# Design review: a minibinder for cyclic pyranopterin monophosphate synthase

The target is cyclic pyranopterin monophosphate synthase from Syntrophobacter fumaroxidans, an enzyme of molybdenum cofactor biosynthesis.

Target sequence, possibly a single domain: MEGAMTEPGKEMTHLDARGRLRMVDVSGKERTAREARAEATVEVSPETLTRISEGTIAKGNVYEAARIAGIMAAKRTWELIPLCHPLQVTGVEIEFSADPARNEIRILSRVKTLDRTGVEMEALVAAAHAGLTIYDMCKAVDRGIVIRDIRLLYKSGGKSGTFERA

Starting binder, 65 residues: SEEEKWIRFQESLAQELVEELIELAGIMSLKEILMAALYKVAKEFEYEVYKDEDGQVNVRDVNDQ

Structure prediction before any mutation:
């Protein structure tokens, strides 16, 4: 929509705990390169998967619409998720892998930033919203679509170091 | 650990948001849906939802200070 929560020229002032503006205590946090990767799984009917691959879904190219939606969602997570503060996303990649044997589409997201907070929620939101877009574009022909297993796969650059799911 | 709990909370929130968007889009506003999902998942993880002095919604562990 619009970046109304991000005000050009406004600096985050670091206030004390007496009720004036304070973010996280930044004395112990620095802007660093941070990355997160997430996944989601979309269950579709065999016919839906075929229609996606053949480009016969009426609303358009499903994977490209979902990729765009997921990228935008990652960049605008602070507008969508009440917990998130604005941060500058420096890269978003979203990939789709169809598995016809299981009638699933695996979504992988990768989000990068240079900032004081991680991008776990941004990666999760990117994968989730891409899945939601697949659902929305295909629901007229597939009423059984399920989005599941929205999971963090990897993160780096935080105070706790690297997380990696086996 | 506290980090593993936080990761699981974030995953659950993303899942709940998707499910509620599918169910309630067109019935409730996006903001109402997002807040409902946040309260539900925060409760499951024993987090308290609060507004900080800037009006930003946040969560904290009900068992911590």
């Amino acid at each position: 929509m619009e970046g109304a929560m991000t005000e050009p020229g406004k600096e985050m002032t670091h206030l004390d705990a007496r009720g004036r503006l304070r973010m996280v205590d930044v004395s112990g946090k620095e802007r660093t390169a941070r990355e997160a990767r997430a996944e989601a799984t979309v269950e579709v009917s065999p016919e839906t998967l075929t229609r996606i691959s053949e480009g016969t879904i009426a609303k358009g190219n499903v994977y490209e619409a979902a990729r765009i939606a997921g990228i935008m969602a990652a960049k605008r997570t602070w507008e969508l998720i009440p917990l998130c503060h604005p941060l500058q996303v420096t890269g978003v990649e979203i990939e789709f892998s169809a598995d016809p044997a299981r009638n699933e589409i695996r979504i992988l997201s990768r989000v990068k930033t240079l900032d004081r907070t991680g991008v776990e929620m941004e990666a999760l939101v990117a994968a989730a919203h891409a899945g939601l877009t697949i659902y929305d574009m295909c629901k007229a022909v597939d009423r059984g679509i399920v989005i599941r297993d929205i999971r963090l796969l990897y993160k780096s650059g935080g105070k706790s170091g690297t997380f990696e799911r086996a | 650990s506290e980090e593993e709990k936080w990761i699981r909370f974030q995953e659950s929130l993303a899942q709940e948001l998707v499910e509620e968007l599918i169910e309630l889009a067109g019935i409730m506003s996006l903001k109402e849906i997002l807040m409902a999902a946040l309260y539900k998942v925060a409760k499951e993880f024993e987090y308290e939802v609060y507004k900080d002095e800037d009006g930003q919604v946040n969560v904290r562990d009900v068992n911590d200070q």

The site spans a hydrophobic helical surface (target M121, L124, A128, L132), a neighbouring stretch of strand and loop (I147 to K155), and a helix end running into a loop (L80 to H85). The binder's first helix covers the first two regions, while its second helix and second strand meet the third.

All structures and outcomes here are computed, with no affinity measurements behind them. Each trial applies one or more swaps to the incumbent, the best design so far, and is judged against it.

## The loop edge and the first helix

Trial 1 is Q56K, in the binder's second strand, and with it the binder is predicted to hold the target about as firmly. Glutamine hydrogen bonds to the backbone of target P82, whereas lysine reaches the backbone of C84. Both lie against target H85, so the exchange looks even. The starting design stays.

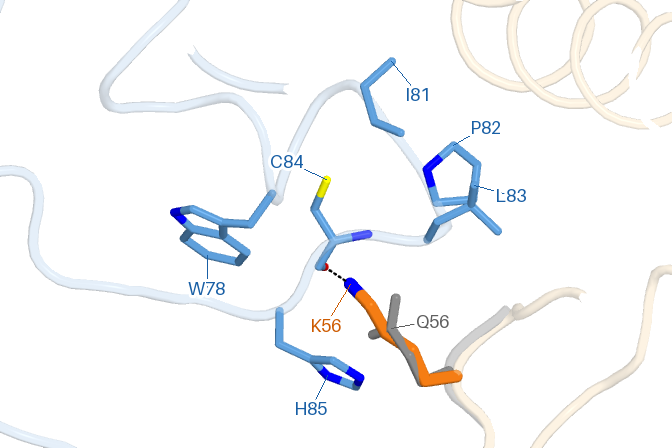
Binder Q56K near target P82, C84 and H85, with the old side chain gray, the new one orange and target residues blue. Only one of the repeated predictions is pictured each time, with dashes for its possible hydrogen bonds; some don't hold up in repeat predictions, and the text doesn't count them.

In trial 2, I22M in the first helix has a roughly neutral influence on predicted binding. Isoleucine touches target L132 and Y135; methionine keeps Y135 and trades L132 for I147, while binder Q56 loses its backbone hydrogen bond. One hydrophobic contact apparently substitutes for another, and the swap is not kept.

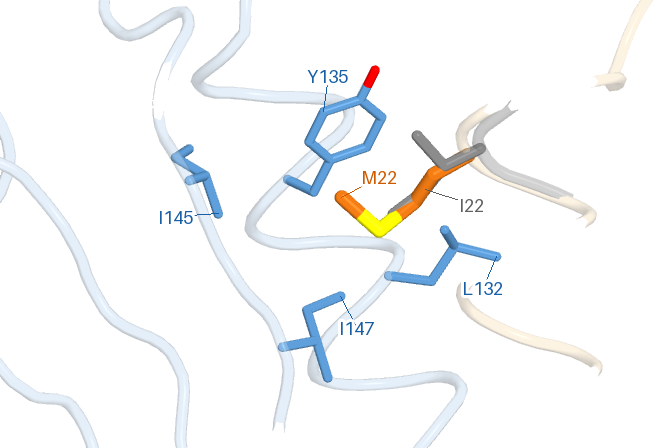
Binder I22M among target L132, Y135, I145 and I147.

Trial 3, V18K, pushes predicted binding sharply downward. One helical turn from position 22, valine nestles against target A128 and I147. With lysine, the binder cannot be placed reliably, so there are no new contacts to read. A long, charged side chain probably fits poorly in this small nonpolar space, where it would have to give up its surrounding water.

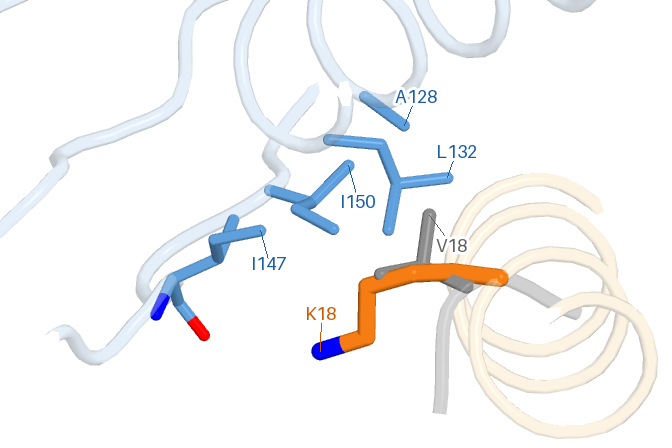
Binder V18K with target A128, L132, I147 and I150.

With E11L, trial 4, the binder is predicted to hold the target far less firmly. This first-helix glutamate lies against target L124 and R151, hydrogen bonds to the L152 backbone and forms a salt bridge with R165. The leucine variant yields no trustworthy pose. Leucine can supply neither polar interaction, which suggests that the carboxylate helps fix the helix in place.

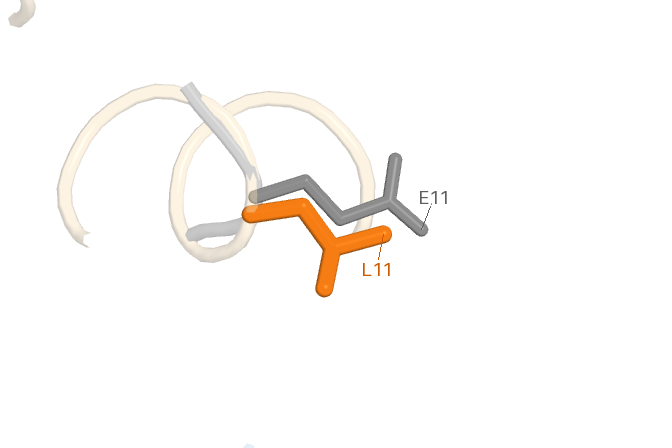
Binder E11L, with the old binder laid onto the new pose and no target residue close enough to draw.

In trial 5, Q56F leaves modelled binding about where it was. Phenylalanine gives up the hydrogen bond to the target P82 backbone and rests against H85 and P86. Elsewhere, binder L34 reaches target P82 and binder E53 forms a salt bridge with target R22, but binder E3 approaches the like charge of target E120. Gains and losses may cancel, and the incumbent stands.

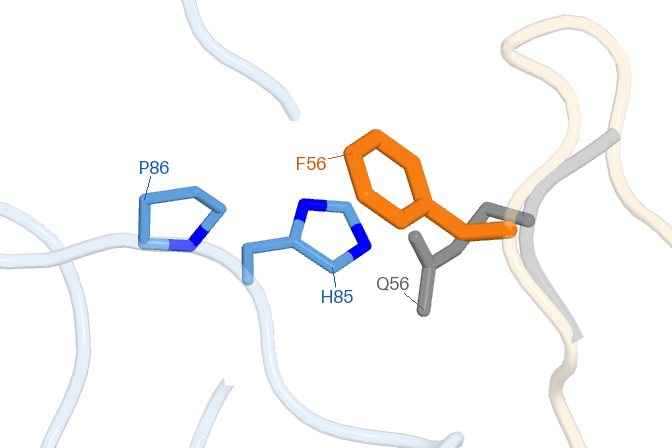
Binder Q56F beside target H85 and P86, with the old binder laid onto the new pose.

## The contact faces of both helices

Trial 6, L38M in the second helix, nudges predicted binding slightly downward. Both side chains contact target P82 and L83. Binder L13 gains target M121, while binder E3 again nears target E120. That repulsion, or the cost of ordering a more flexible side chain, could account for the small loss.

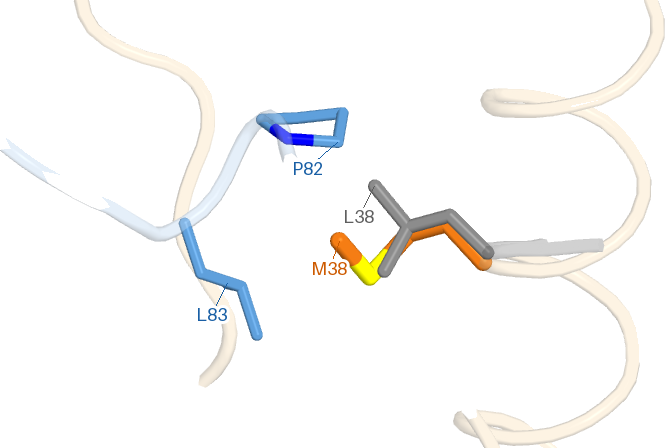
Binder L38M against target P82 and L83.

With Q15M and I22Q together, trial 7, the binder is expected to hold the target less firmly. Methionine 15 still touches target I150, but cannot make glutamine's hydrogen bond to the I147 backbone. Glutamine 22 retains target L132 and Y135, putting a polar amide on a largely hydrophobic patch. Binder L30 gains target L80, and binder Q56 loses its backbone bond. The loss cannot be assigned to either swap alone.

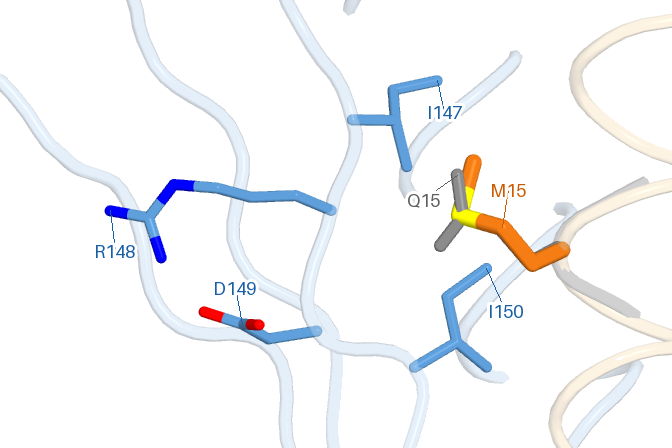
Binder Q15M beside target I147, R148, D149 and I150.

In trial 8, L38I is predicted to disfavor binding. Isoleucine meets the same target P82 and L83 as leucine. Binder Q56 loses its bond to the P82 backbone, although binder D52 and D54 pick up target H85 and binder L13 picks up M121. The contacts give no clear cause; since methionine also falls short, leucine's shape may simply suit this loop better.

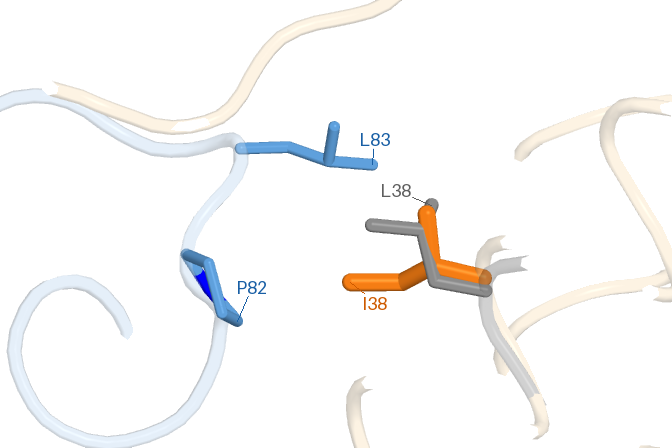
Binder L38I against target P82 and L83.

Trial 9, L34Y in the second helix, pushes predicted binding strongly upward. Leucine contacts only target L80, whereas tyrosine spans L80 and I81 and hydrogen bonds to H129. The pose shifts, bringing binder L13, A14 and L30 against target M121, L124 and L80 respectively, while binder Q56 leaves H85. The gain could come from the ring and its hydroxyl, from the new seating, or from both. This design becomes the incumbent.

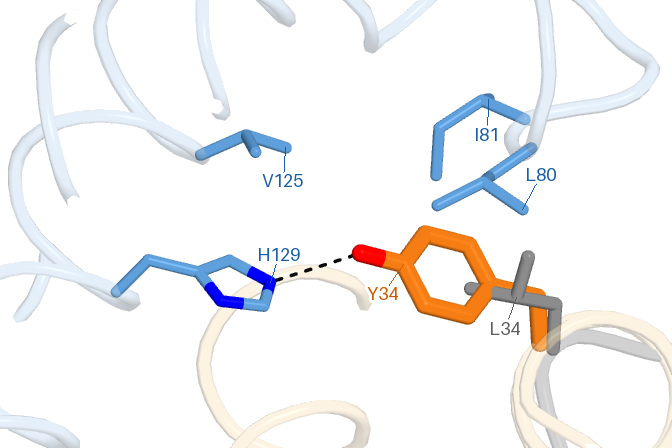
Binder L34Y with target L80, I81, V125 and H129, the old binder laid onto the new pose.

With Y34G, trial 10, the binder is predicted to hold the target more firmly still. Glycine only grazes target L80 and P82, and the H129 hydrogen bond is gone. The pose shifts again, and binder E11, L13 and L17 gain target I150, I81 and L80 respectively. Tyrosine's own contacts are therefore dispensable, and a plausible reading is that removing its bulk lets the first helix settle closer. G34 is carried forward.

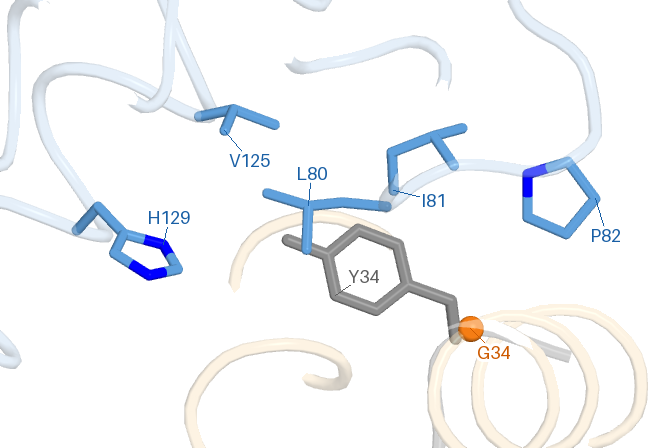
Binder Y34G with target L80, I81, P82, V125 and H129.

## The second strand and the front of the first helix

In trial 11, V57L in the second strand makes little difference to computed binding. Valine sits against target P82; the leucine variant instead has a backbone hydrogen bond to target T6. Binder E2 and E3 gain target M1 and S160 respectively, while binder E11 loses I150. The added contacts near the target's chain ends bring no net benefit, and V57 stays.

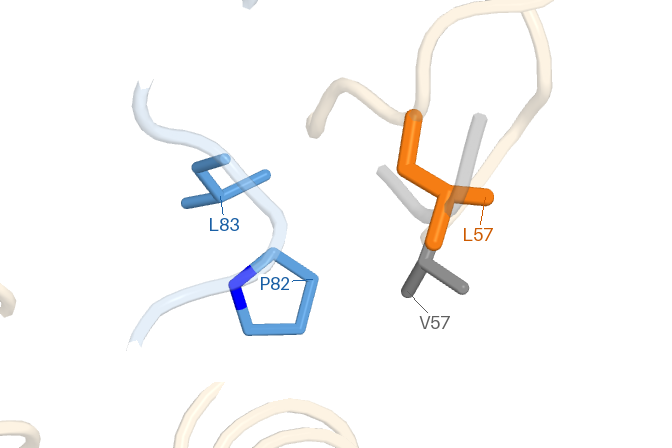
Binder V57L near target P82 and L83.

Trial 12, I7F, pushes predicted binding downward. Early in the first helix, isoleucine fits against target L152 and F163. Phenylalanine keeps both and adds K155, so the contacts alone do not explain the decline. The rigid ring may be too bulky for a spot that accommodates a branched aliphatic side chain.

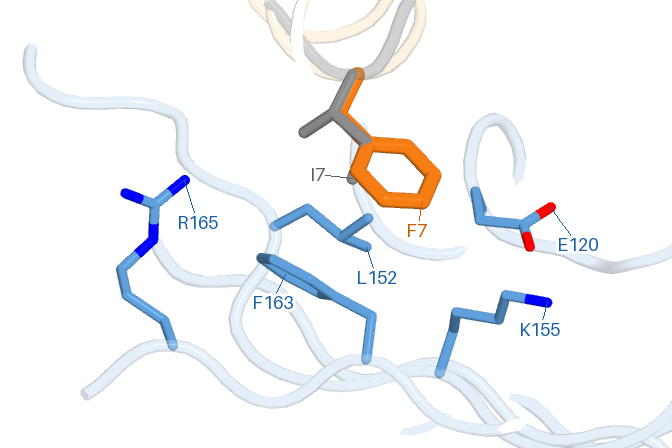
Binder I7F among target E120, L152, K155, F163 and R165.

With W6L and Q10M, trial 13, the modelled binder holds the target about as firmly. Tryptophan 6 only brushes target L83, and leucine there finds no lasting partner. Methionine 10 keeps glutamine's contact with target M121 and adds E120, while binder E11 loses I150. Both positions may be tolerant, though opposing effects could be hidden in the pair. Neither swap is kept.

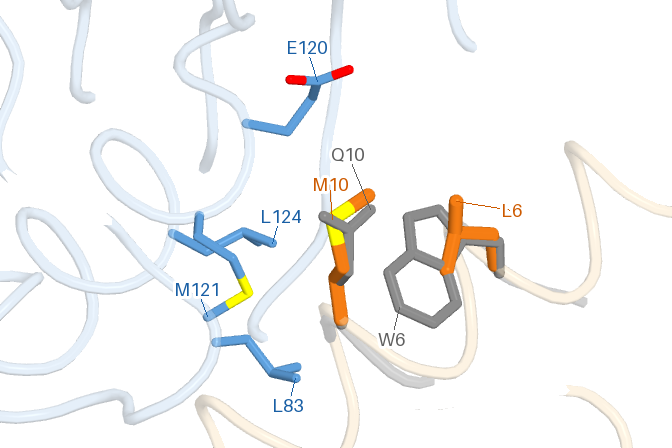
Binder W6L and Q10M with target L83, E120, M121 and L124.

In trial 14, Q15L has a neutral influence on predicted binding. Leucine keeps target I150 but forfeits the hydrogen bond to the I147 backbone. The start of the binder gains contacts with the target's N-terminal stretch, while binder V18 loses I147 and binder Q56 loses H85. The hydrogen bond thus seems dispensable in this incumbent, a caution against blaming trial 7 on its loss. Q15 stays.

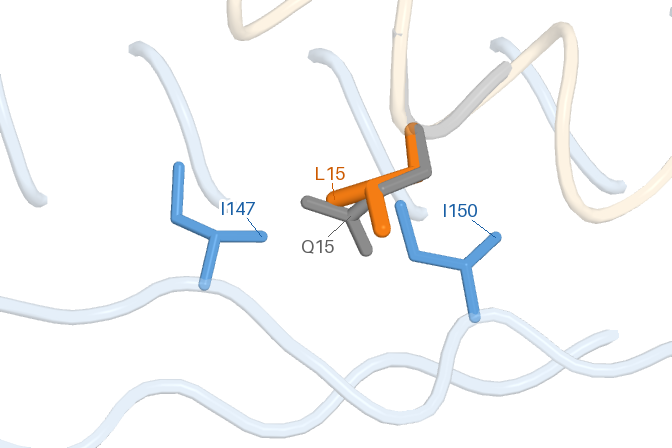
Binder Q15L beside target I147 and I150, with the old binder laid onto the new pose.

## Around the target's P82 loop

Trial 15 repeats Q56K, now alongside G34, and moves predicted binding essentially nowhere. Here glutamine hydrogen bonds to target H85 and the P82 backbone, whereas lysine scarcely reaches H85. Binder E2 and E3 gain contacts near the target's N-terminus, and binder V18 loses I147. Glutamine's bonds appear to be either minor or compensated, and the incumbent is unchanged.

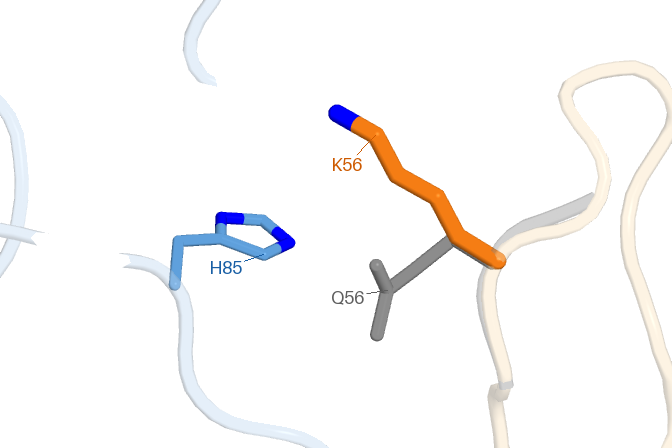
Binder Q56K near target H85, with the old binder laid onto the new pose.

With V57P, trial 16, the binder is expected to hold the target about as firmly. Proline, also compact and nonpolar, preserves valine's contact with target P82. The pose shifts: binder V18 trades target I147 for L132, and binder W6 and Y39 reach target M1 and E7. The position seems to tolerate even proline's constrained backbone, but the swap is not carried forward.

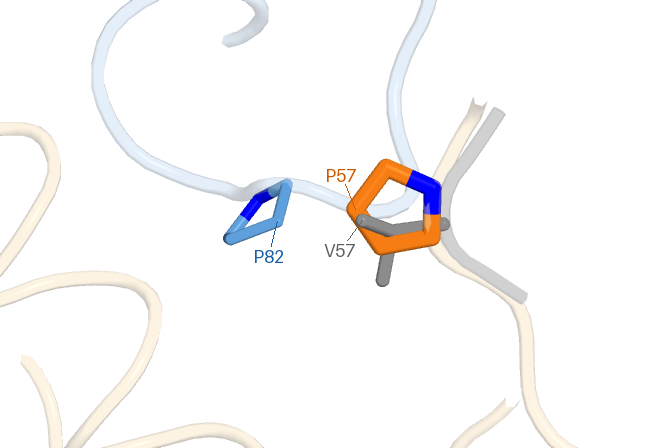
Binder V57P against target P82, with the old binder laid onto the new pose.

In trial 17, G34R and Q56K together slightly favor predicted binding. Where glycine hardly made contact, arginine lies along target L80 and P82 and hydrogen bonds to the E79 backbone, a natural pairing for a guanidinium group at a helix end. Lysine 56 rests on target H85 without glutamine's hydrogen bonds. Binder L17 and L21 gain target H129, with L17 leaving I81, and binder V18 moves from I147 to L132. Because Q56K alone is neutral on this incumbent, arginine is the likelier contributor, though it is not tested alone. Both swaps are kept.

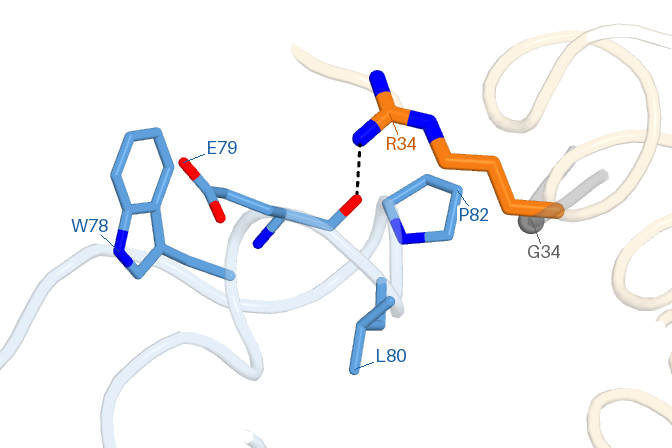
Binder G34R with target W78, E79, L80 and P82.

## The interface as a whole

The best design overall comes from trial 17. It differs from the start by L34R and Q56K, and its predicted binding is far better, with a confidently modelled interface.

Final sequence: SEEEKWIRFQESLAQELVEELIELAGIMSLKEIRMAALYKVAKEFEYEVYKDEDGKVNVRDVNDQ

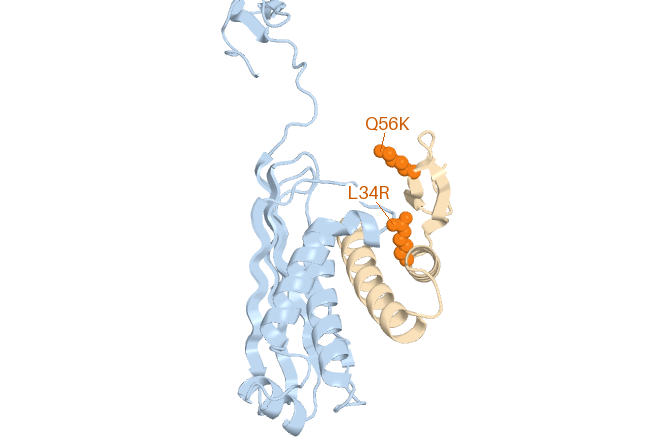
The final complex, with the target pale blue, the binder pale orange and the changed side chains, R34 and K56, as orange spheres.

The predictions favor a first helix with a hydrophobic face and a polar anchor. Binder I7 meets target L152 and F163, while L13, A14, L17, V18, L21 and I22 cover the target's helices and the adjoining I81. Glutamate at binder position 11 supplies the anchor, engaging target R165 and the L152 backbone. At the target's P82 and L83, leucine is the preferred residue of those tried at binder position 38.

Every predicted gain involves binder position 34. Designs with tyrosine, glycine or arginine there all outrank the leucine start, so the preference seems to concern how both helices seat around target L80 more than any single side-chain class. Binder positions 56 and 57 accept varied residues without benefit on their own, and extra contacts with the target's N-terminus bring no clear gain.

The predictions disfavor lysine at binder position 18 and leucine at 11 most strongly, followed by phenylalanine at 7, isoleucine at 38 and the Q15M and I22Q pair, with methionine at 38 a slight loss. They favor keeping the aliphatic contacts and the glutamate anchor intact while varying position 34.